Mutations in a nanobody designed against a SusC/RagA family protein

The target was a TonB-linked outer membrane protein of the SusC/RagA family from unclassified Bacteroidales, and the sequence used may represent a single domain. The site comprised strands and adjoining loops bearing a mixture of hydrophobic, polar and charged side chains. All structures and binding outcomes described here came from computational prediction and were not measured.

Target sequence: MPAVMPAFSQTSKKIYSRVTDEEGKAIIAATVFVKEQDIVSDTDGNFNLSVPLSTMLVISFIGYNTAEIVVKNKTVFNVMLG

Starting nanobody (VHH) sequence: QVQLVESGGGLVQAGGSLRLSCAASGFTSDRYVTHWYRQAPGKEREWVAAIFRSRPIGHYADSVKGRFTISRDNAKNTVYLQMNSLKPEDTAVYYCNVAALVSSYPVDNYWGQGTQVTVSA

A model of the two together, with the target as the first chain:
């Protein structure tokens, strides 16, 4: 048996996102939980990551509902926290 | 129950340094981020810095980059904020906040009581 099973190949994608409130204002330092790549949004509300397909991102900021995003084929997207 | 205790605040002259600590207890999860916020009288609360338990990389507001360093000691469940080259504008109550991913959802938030930092001219 080879040490690697090809059927489990997970291609990482670089994704770009912006976190905003319901008025479209950038949310600075929103927490993005993703295993081993946890990050916060920057001063423009942006974050970027390289993650495998089907990775779940949990995005939160105090006083807002938490968002769960599963990474699909779309590489540029916005997250509005309500 | 989760408790956060800040310490290390005080009175210091401009140009001086202080080191703040945020000691956490009662956590059952290793999926969390610690933030420092500050609030001066009559002003809105301002984000200062953050560090995840899982990574040694600090994140900083532009106003403190190059002067403040956030770090953690995971064995002690403690996060530190080293504040150098302090300015009167840094005067505020400093709060630590922990956002923790408990199970998989929802994210819980915890706050300390705050520690006063006063920087005199």
């Amino acid at each position: 048996m080879p040490a690697v099973m090809p059927a489990f190949s997970q291609t990482s994608k670089k994704i770009y996102s912006r976190v905003t409130d319901e008025e479209g204002k950038a949310i600075i330092a929103a927490t993005v939980f993703v295993k081993e790549q946890d990050i916060v949004s920057d001063t423009d509300g942006n974050f970027n990551l390289s993650v495998p397909l089907s990775t779940m991102l949990v995005i939160s900021f105090i006083g807002y509902n938490t968002a769960e995003i599963v990474v699909k084929n779309k590489t540029v997207f916005n997250v509005m926290l309500g | 129950q989760v408790q956060l205790v800040e310490s290390g605040g005080g009175l210091v002259q401009a140009g001086g340094s202080l080191r703040l600590s945020c000691a956490a207890s009662g956590f059952t999860s290793d999926r969390y981020v610690t933030h420092w916020y500050r609030q001066a009288p009559g002003k809105e609360r301002e984000w200062v810095a953050a560090i995840f338990r899982s990574r040694p990389i600090g994140h900083y507001a532009d106003s403190v980059k190059g002067r403040f360093t956030i770090s953690r000691d995971n064995a002690k469940n403690t996060v530190y904020l080293q504040m150098n080259s302090l300015k009167p504008e840094d005067t505020a109550v400093y709060y630590c906040n922990v956002a923790a991913l408990v199970s998989s959802y929802p994210v819980d938030n915890y706050w300390g009581q705050g520690t006063q930092v006063t920087v005199s001219a």

Residues were numbered sequentially along each chain, without an antibody numbering scheme. The site included target strand residues A29, T31, F33, I39, V40, S60 and E68, and loop residues I28, Q37, D38, F61 and I62. Every mutation was made in the binder, and each trial was compared with the working design, meaning the best one up to that point.

Trial 1. Mutation of V to A at position 33, in CDR1, was predicted to strengthen binding. The valine had rested against target T31, whereas the alanine only grazed target T31 and F33. Elsewhere, binder A99 came into contact with target T31, and binder V107 gained a backbone hydrogen bond with target T66. The smaller side chain may have let the surrounding residues settle closer to the target. A33 was carried forward.

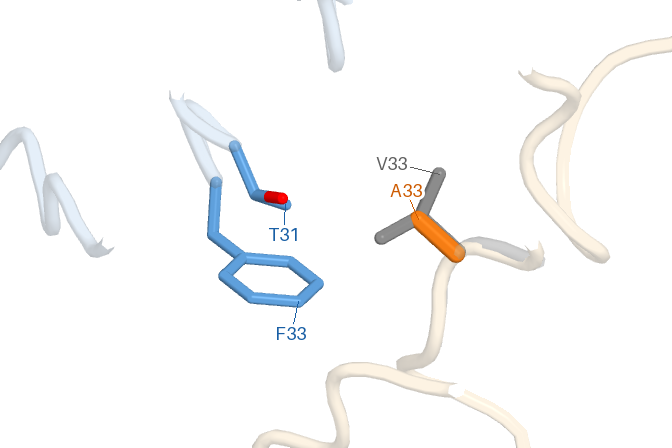
V to A at position 33 beside target T31 and F33, with the old side chain in gray, the new one in orange and target residues in blue. In every panel, a dashed line is a polar contact in that particular model; the description keeps to bonds found in a majority of the models.

Trial 2. Three CDR3 mutations were made together, S to P at position 104, Y to S at position 105 and N to Y at position 109, and computed binding went up. The serine at 104 had made no lasting contact, and the proline lightly brushed target M56 and V58. The tyrosine at 105 had lain against target M56, V58 and E68; the serine kept only E68, to which it formed a hydrogen bond. At 109, the asparagine had touched target I62. The tyrosine lay against both F61 and I62 and hydrogen-bonded to their backbone and to target S60, while binder V107 lost its bond with target T66. Tyrosine's ring and hydroxyl suit such a mixed surface, but the gain could not be assigned to any one mutation. All three entered the working design.

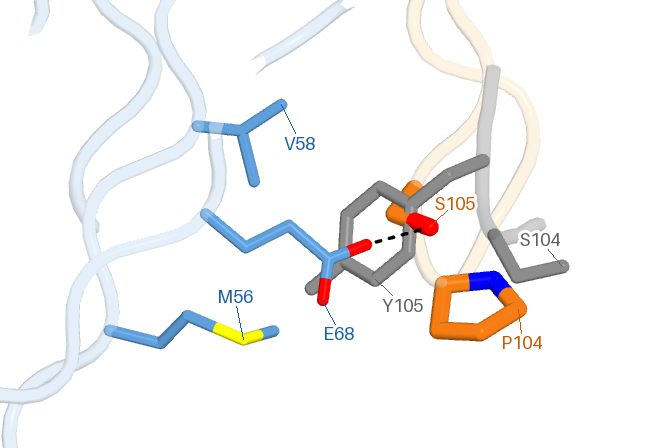
Y to S at position 105 and S to P at position 104, with target M56, V58 and E68.

Trial 3. Predicted affinity decreased sharply with F to N at position 52, in CDR2. The phenylalanine had covered target T31, F33, D38, I39 and V40. The asparagine reached only D38, forming a hydrogen bond to its backbone. Binder S54 exchanged its bond to target D38 for one to the backbone of E36, and binder A50 met target V40. A small amide probably could not replace the ring across this largely nonpolar patch, and F52 was retained.

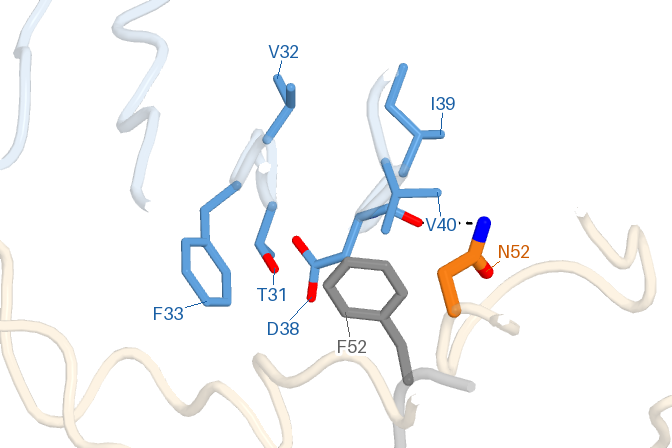
F to N at position 52, with target T31, V32, F33, D38, I39 and V40.

Trial 4. Changing Y to I at position 32, in CDR1, was expected to enhance affinity. Both side chains made only marginal contact with target F33, so their own contacts did not explain the result. The neighbouring binder R31 came to lie against target F33, while binder A99 lost contact with target T31. The effect may have been indirect, through the shape of CDR1. I32 joined the working design.

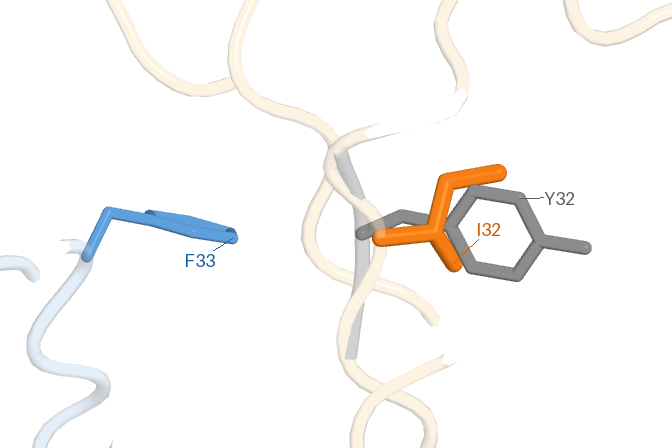
Y to I at position 32, with target F33.

Trial 5. With V to I at position 107, in CDR3, computed binding went down. The isoleucine kept the valine's contacts with target F33 and S60 and also reached V58. The added contact brought no benefit, possibly because the longer side chain fitted the space less comfortably. V107 was kept.

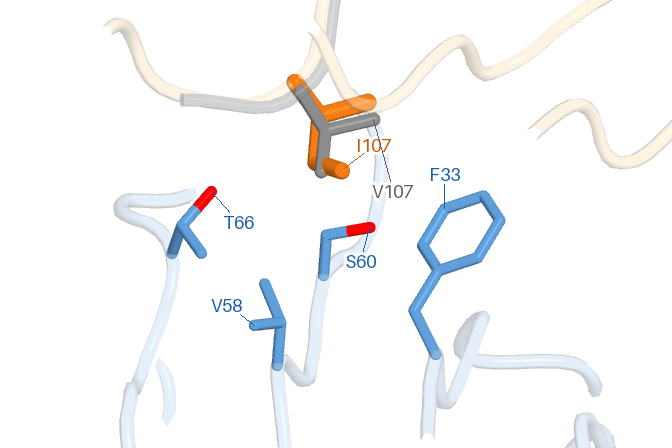
V to I at position 107, with target F33, V58, S60 and T66.

Trial 6. Mutation of P to A at position 56, in CDR2, left predicted affinity essentially unchanged. Neither residue engaged the target consistently, and the loop apparently did not depend on the rigidity of proline. The working design stayed as it was.

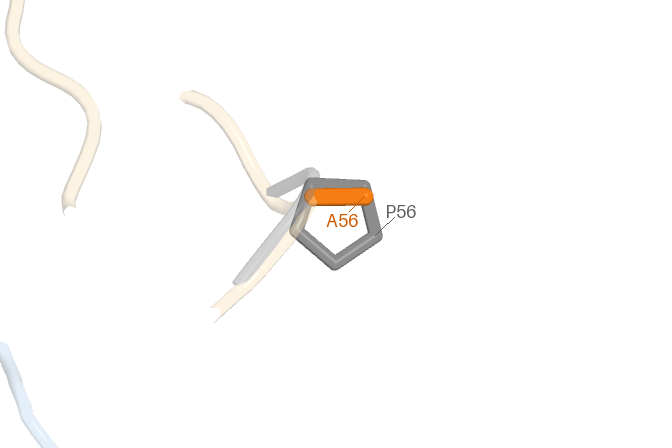
P to A at position 56, with no target residue near enough to be drawn.

Trial 7. A combination of R to H at position 31, I to Y at position 32 and A to V at position 33 was predicted to diminish binding greatly. The arginine's salt bridge with target D38 gave way to a histidine hydrogen bond, although contact with target F33 persisted. Position 32 still only skimmed target F33, and the valine again pressed against target T31. Binder H35 lost contact with target A29, and binder L101 reached target V58. Loss of the charge pair and reversal of two earlier gains could each have contributed, but this trial did not separate them. None was adopted.

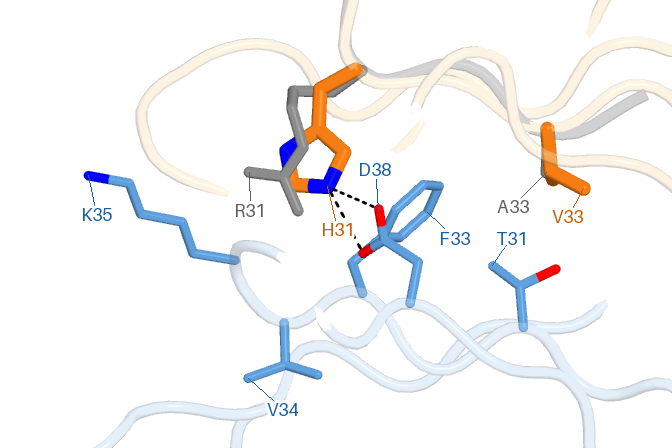
R to H at position 31 and A to V at position 33, with target T31, F33, V34, K35 and D38.

Trial 8. Computed binding fell steeply after R to M at position 31, S to N at position 54 and R to L at position 55. The variant could not be placed reliably on the target, so its contacts were unknown. In the working design all three residues converged on target D38: R31 through a salt bridge, S54 through a hydrogen bond and R55 through a hydrogen bond to the backbone. Removing two positive charges around this acidic residue was a plausible cause, though individual effects were unresolved. The variant was set aside.

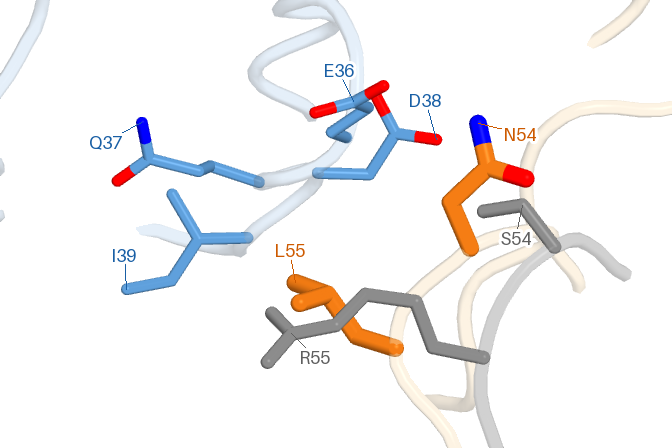
R to L at position 55 and S to N at position 54, overlaid on the working design's pose, with target E36, Q37, D38 and I39.

Trial 9. Mutation of L to M at position 101, in CDR3, made little difference to computed binding. The methionine preserved the leucine's contact with target F33 and extended to V58. Either hydrophobic side chain seemed adequate beside the target's aromatic ring, and L101 remained.

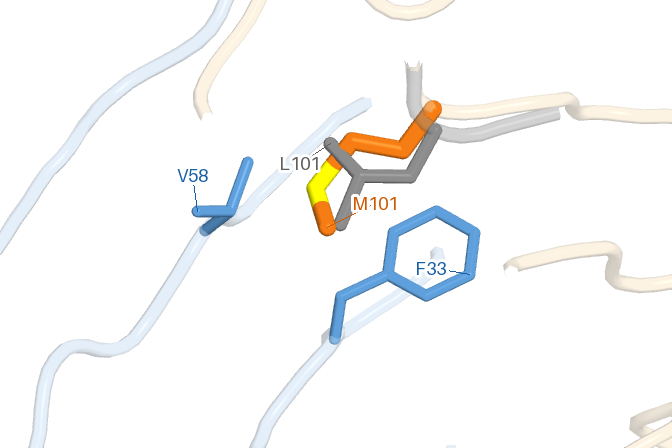
L to M at position 101, with target F33 and V58.

Trial 10. Together, S to I at position 29, A to V at position 33 and P to D at position 56 were expected to reduce affinity substantially. Positions 29 and 56 had no persistent contact with the target before or after, while the valine bore against target T31. This made position 33 the likeliest cause, although indirect effects of the other two could not be excluded. The working design was unchanged.

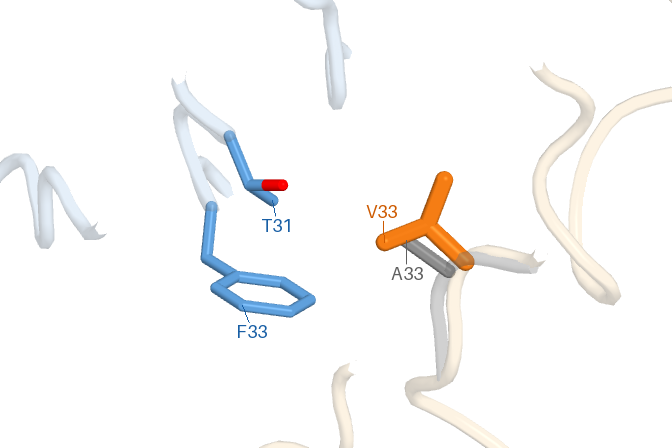
A to V at position 33, with target T31 and F33.

Trial 11. Mutation of F to W at position 52 was predicted to weaken binding markedly. The tryptophan still lay over target T31, F33, D38 and I39, but touched V32 and no longer V40. Binder H59 lost contact with target I39, and binder A99 regained target T31. Taken with trial 3, this suggested that the patch needed the size and shape of phenylalanine as well as a hydrophobic surface. F52 was again retained.

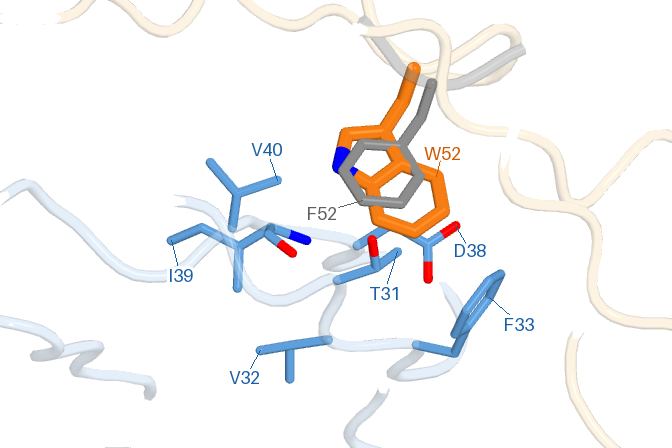
F to W at position 52, with target T31, V32, F33, D38, I39 and V40.

Trial 12. For R to L at position 31 alone, predicted affinity decreased greatly. No dependable binding arrangement emerged for this variant. The arginine had lain against target F33 while pairing with D38, and leucine, which has neither a charge nor a side-chain hydrogen bond donor, could not have reproduced that pairing. R31 was kept.

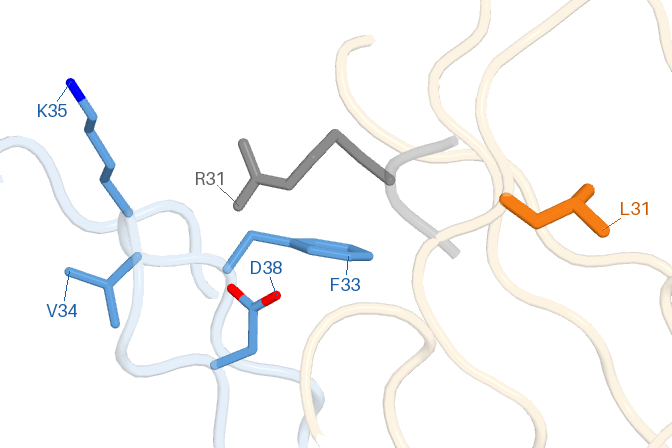
R to L at position 31, overlaid on the working design's pose, with target F33, V34, K35 and D38.

Trial 13. On its own, A to V at position 33 was predicted to diminish binding severely. The valine restored firm contact with target T31, and binder H35 lost target A29. This mutation was therefore sufficient for a loss of the kind seen in trials 7 and 10, possibly because its branched side chain held the neighbouring binder surface away from the target. A33 stayed.

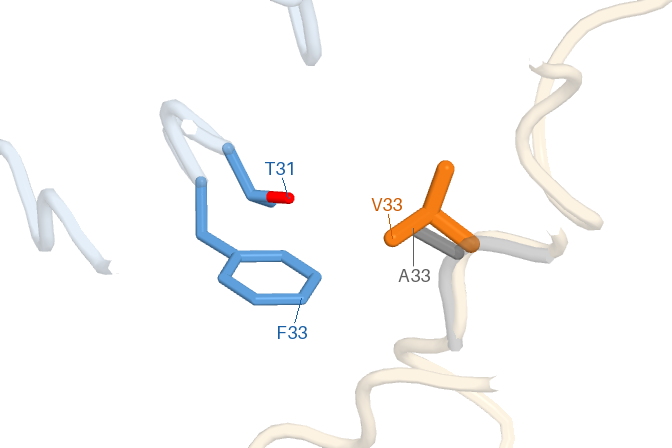
A to V at position 33, with target T31 and F33.

Trial 14. Computed binding went down with R to N at position 31. The asparagine maintained contact with target F33, but the salt bridge to D38 was gone. Binder L101 gained target V58, and binder H35 lost target A29. The penalty was smaller than with leucine, perhaps because a polar residue was better tolerated beside the aspartate. Both results pointed to a need for arginine's charge and reach, and the mutation was not kept.

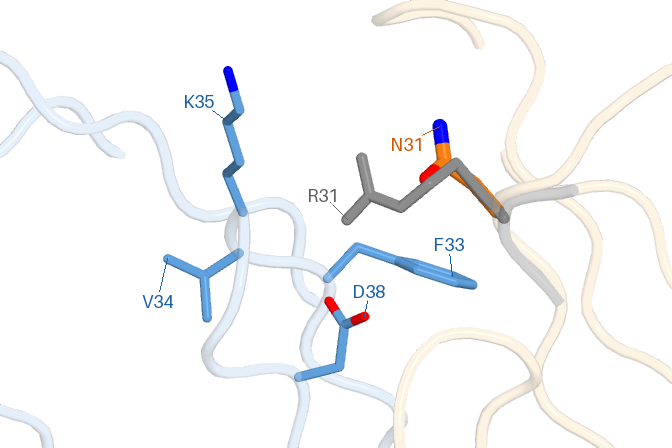
R to N at position 31, with target F33, V34, K35 and D38.

Trial 15. Changing A to L at position 33 was expected to reduce affinity considerably. The leucine contacted target T31 and V40 more fully than alanine had. However, the hydrogen bonds from binder H35 to target T31 and from binder S54 to target D38 disappeared, as did the contact of binder H59 with target I39. As with valine, added bulk appeared to come at the expense of neighbouring interactions. A33 was retained.

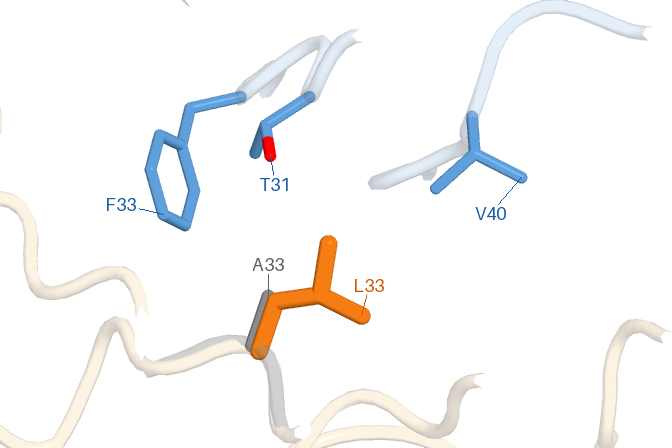
A to L at position 33, with target T31, F33 and V40.

Trial 16. Predicted affinity decreased with R to Q at position 55, in CDR2. The glutamine preserved both the contact with target Q37 and the hydrogen bond to the backbone of D38, although binder H35 lost target A29. The contacts at position 55 thus did not explain the decline; arginine's charge may have been favorable near acidic target E36 and D38. R55 was kept.

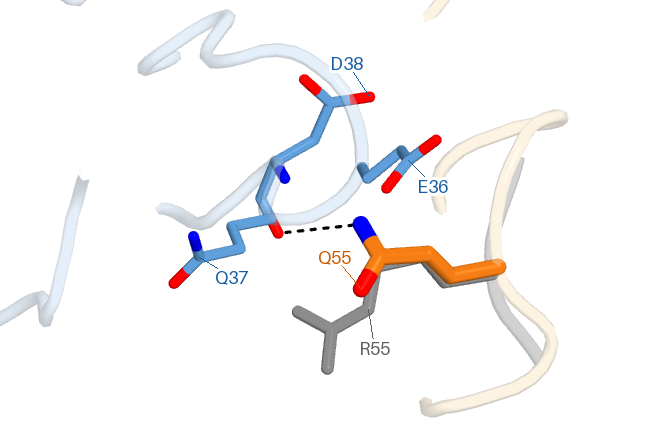
R to Q at position 55, with target E36, Q37 and D38.

The best design overall was that of trial 4, which carried I32, A33, P104, S105 and Y109. It was predicted to bind far more strongly than the starting nanobody, and its interface was modelled with moderate confidence.

Final sequence: QVQLVESGGGLVQAGGSLRLSCAASGFTSDRIATHWYRQAPGKEREWVAAIFRSRPIGHYADSVKGRFTISRDNAKNTVYLQMNSLKPEDTAVYYCNVAALVSPSPVDYYWGQGTQVTVSA

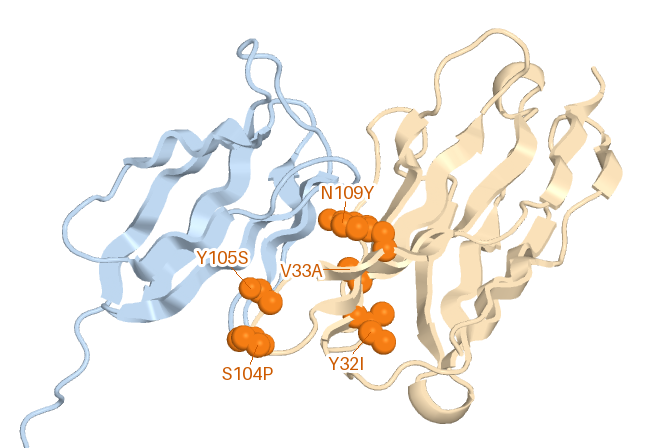
The final complex, with the target in pale blue, the binder in pale orange and side chains differing from the start as orange spheres.

The predictions favored a binder with phenylalanine at position 52, over the patch from target T31 and F33 to I39 and V40, and a small alanine at position 33. Around target D38 they favored arginine at binder positions 31 and 55, with binder S54 supplying a hydrogen bond. Isoleucine was preferred to tyrosine at position 32. In CDR3, leucine or methionine at 101 and valine at 107 suited target F33, while P104, S105 and Y109 were favored as a set, the serine bonding to target E68 and the tyrosine engaging target S60, F61 and I62. Binder H35, W47, H59 and W111 completed the interface but were not varied. The predictions argued against larger side chains at 33 or 107, asparagine or tryptophan at 52, and neutral replacements for either arginine, even where a mutation added a contact.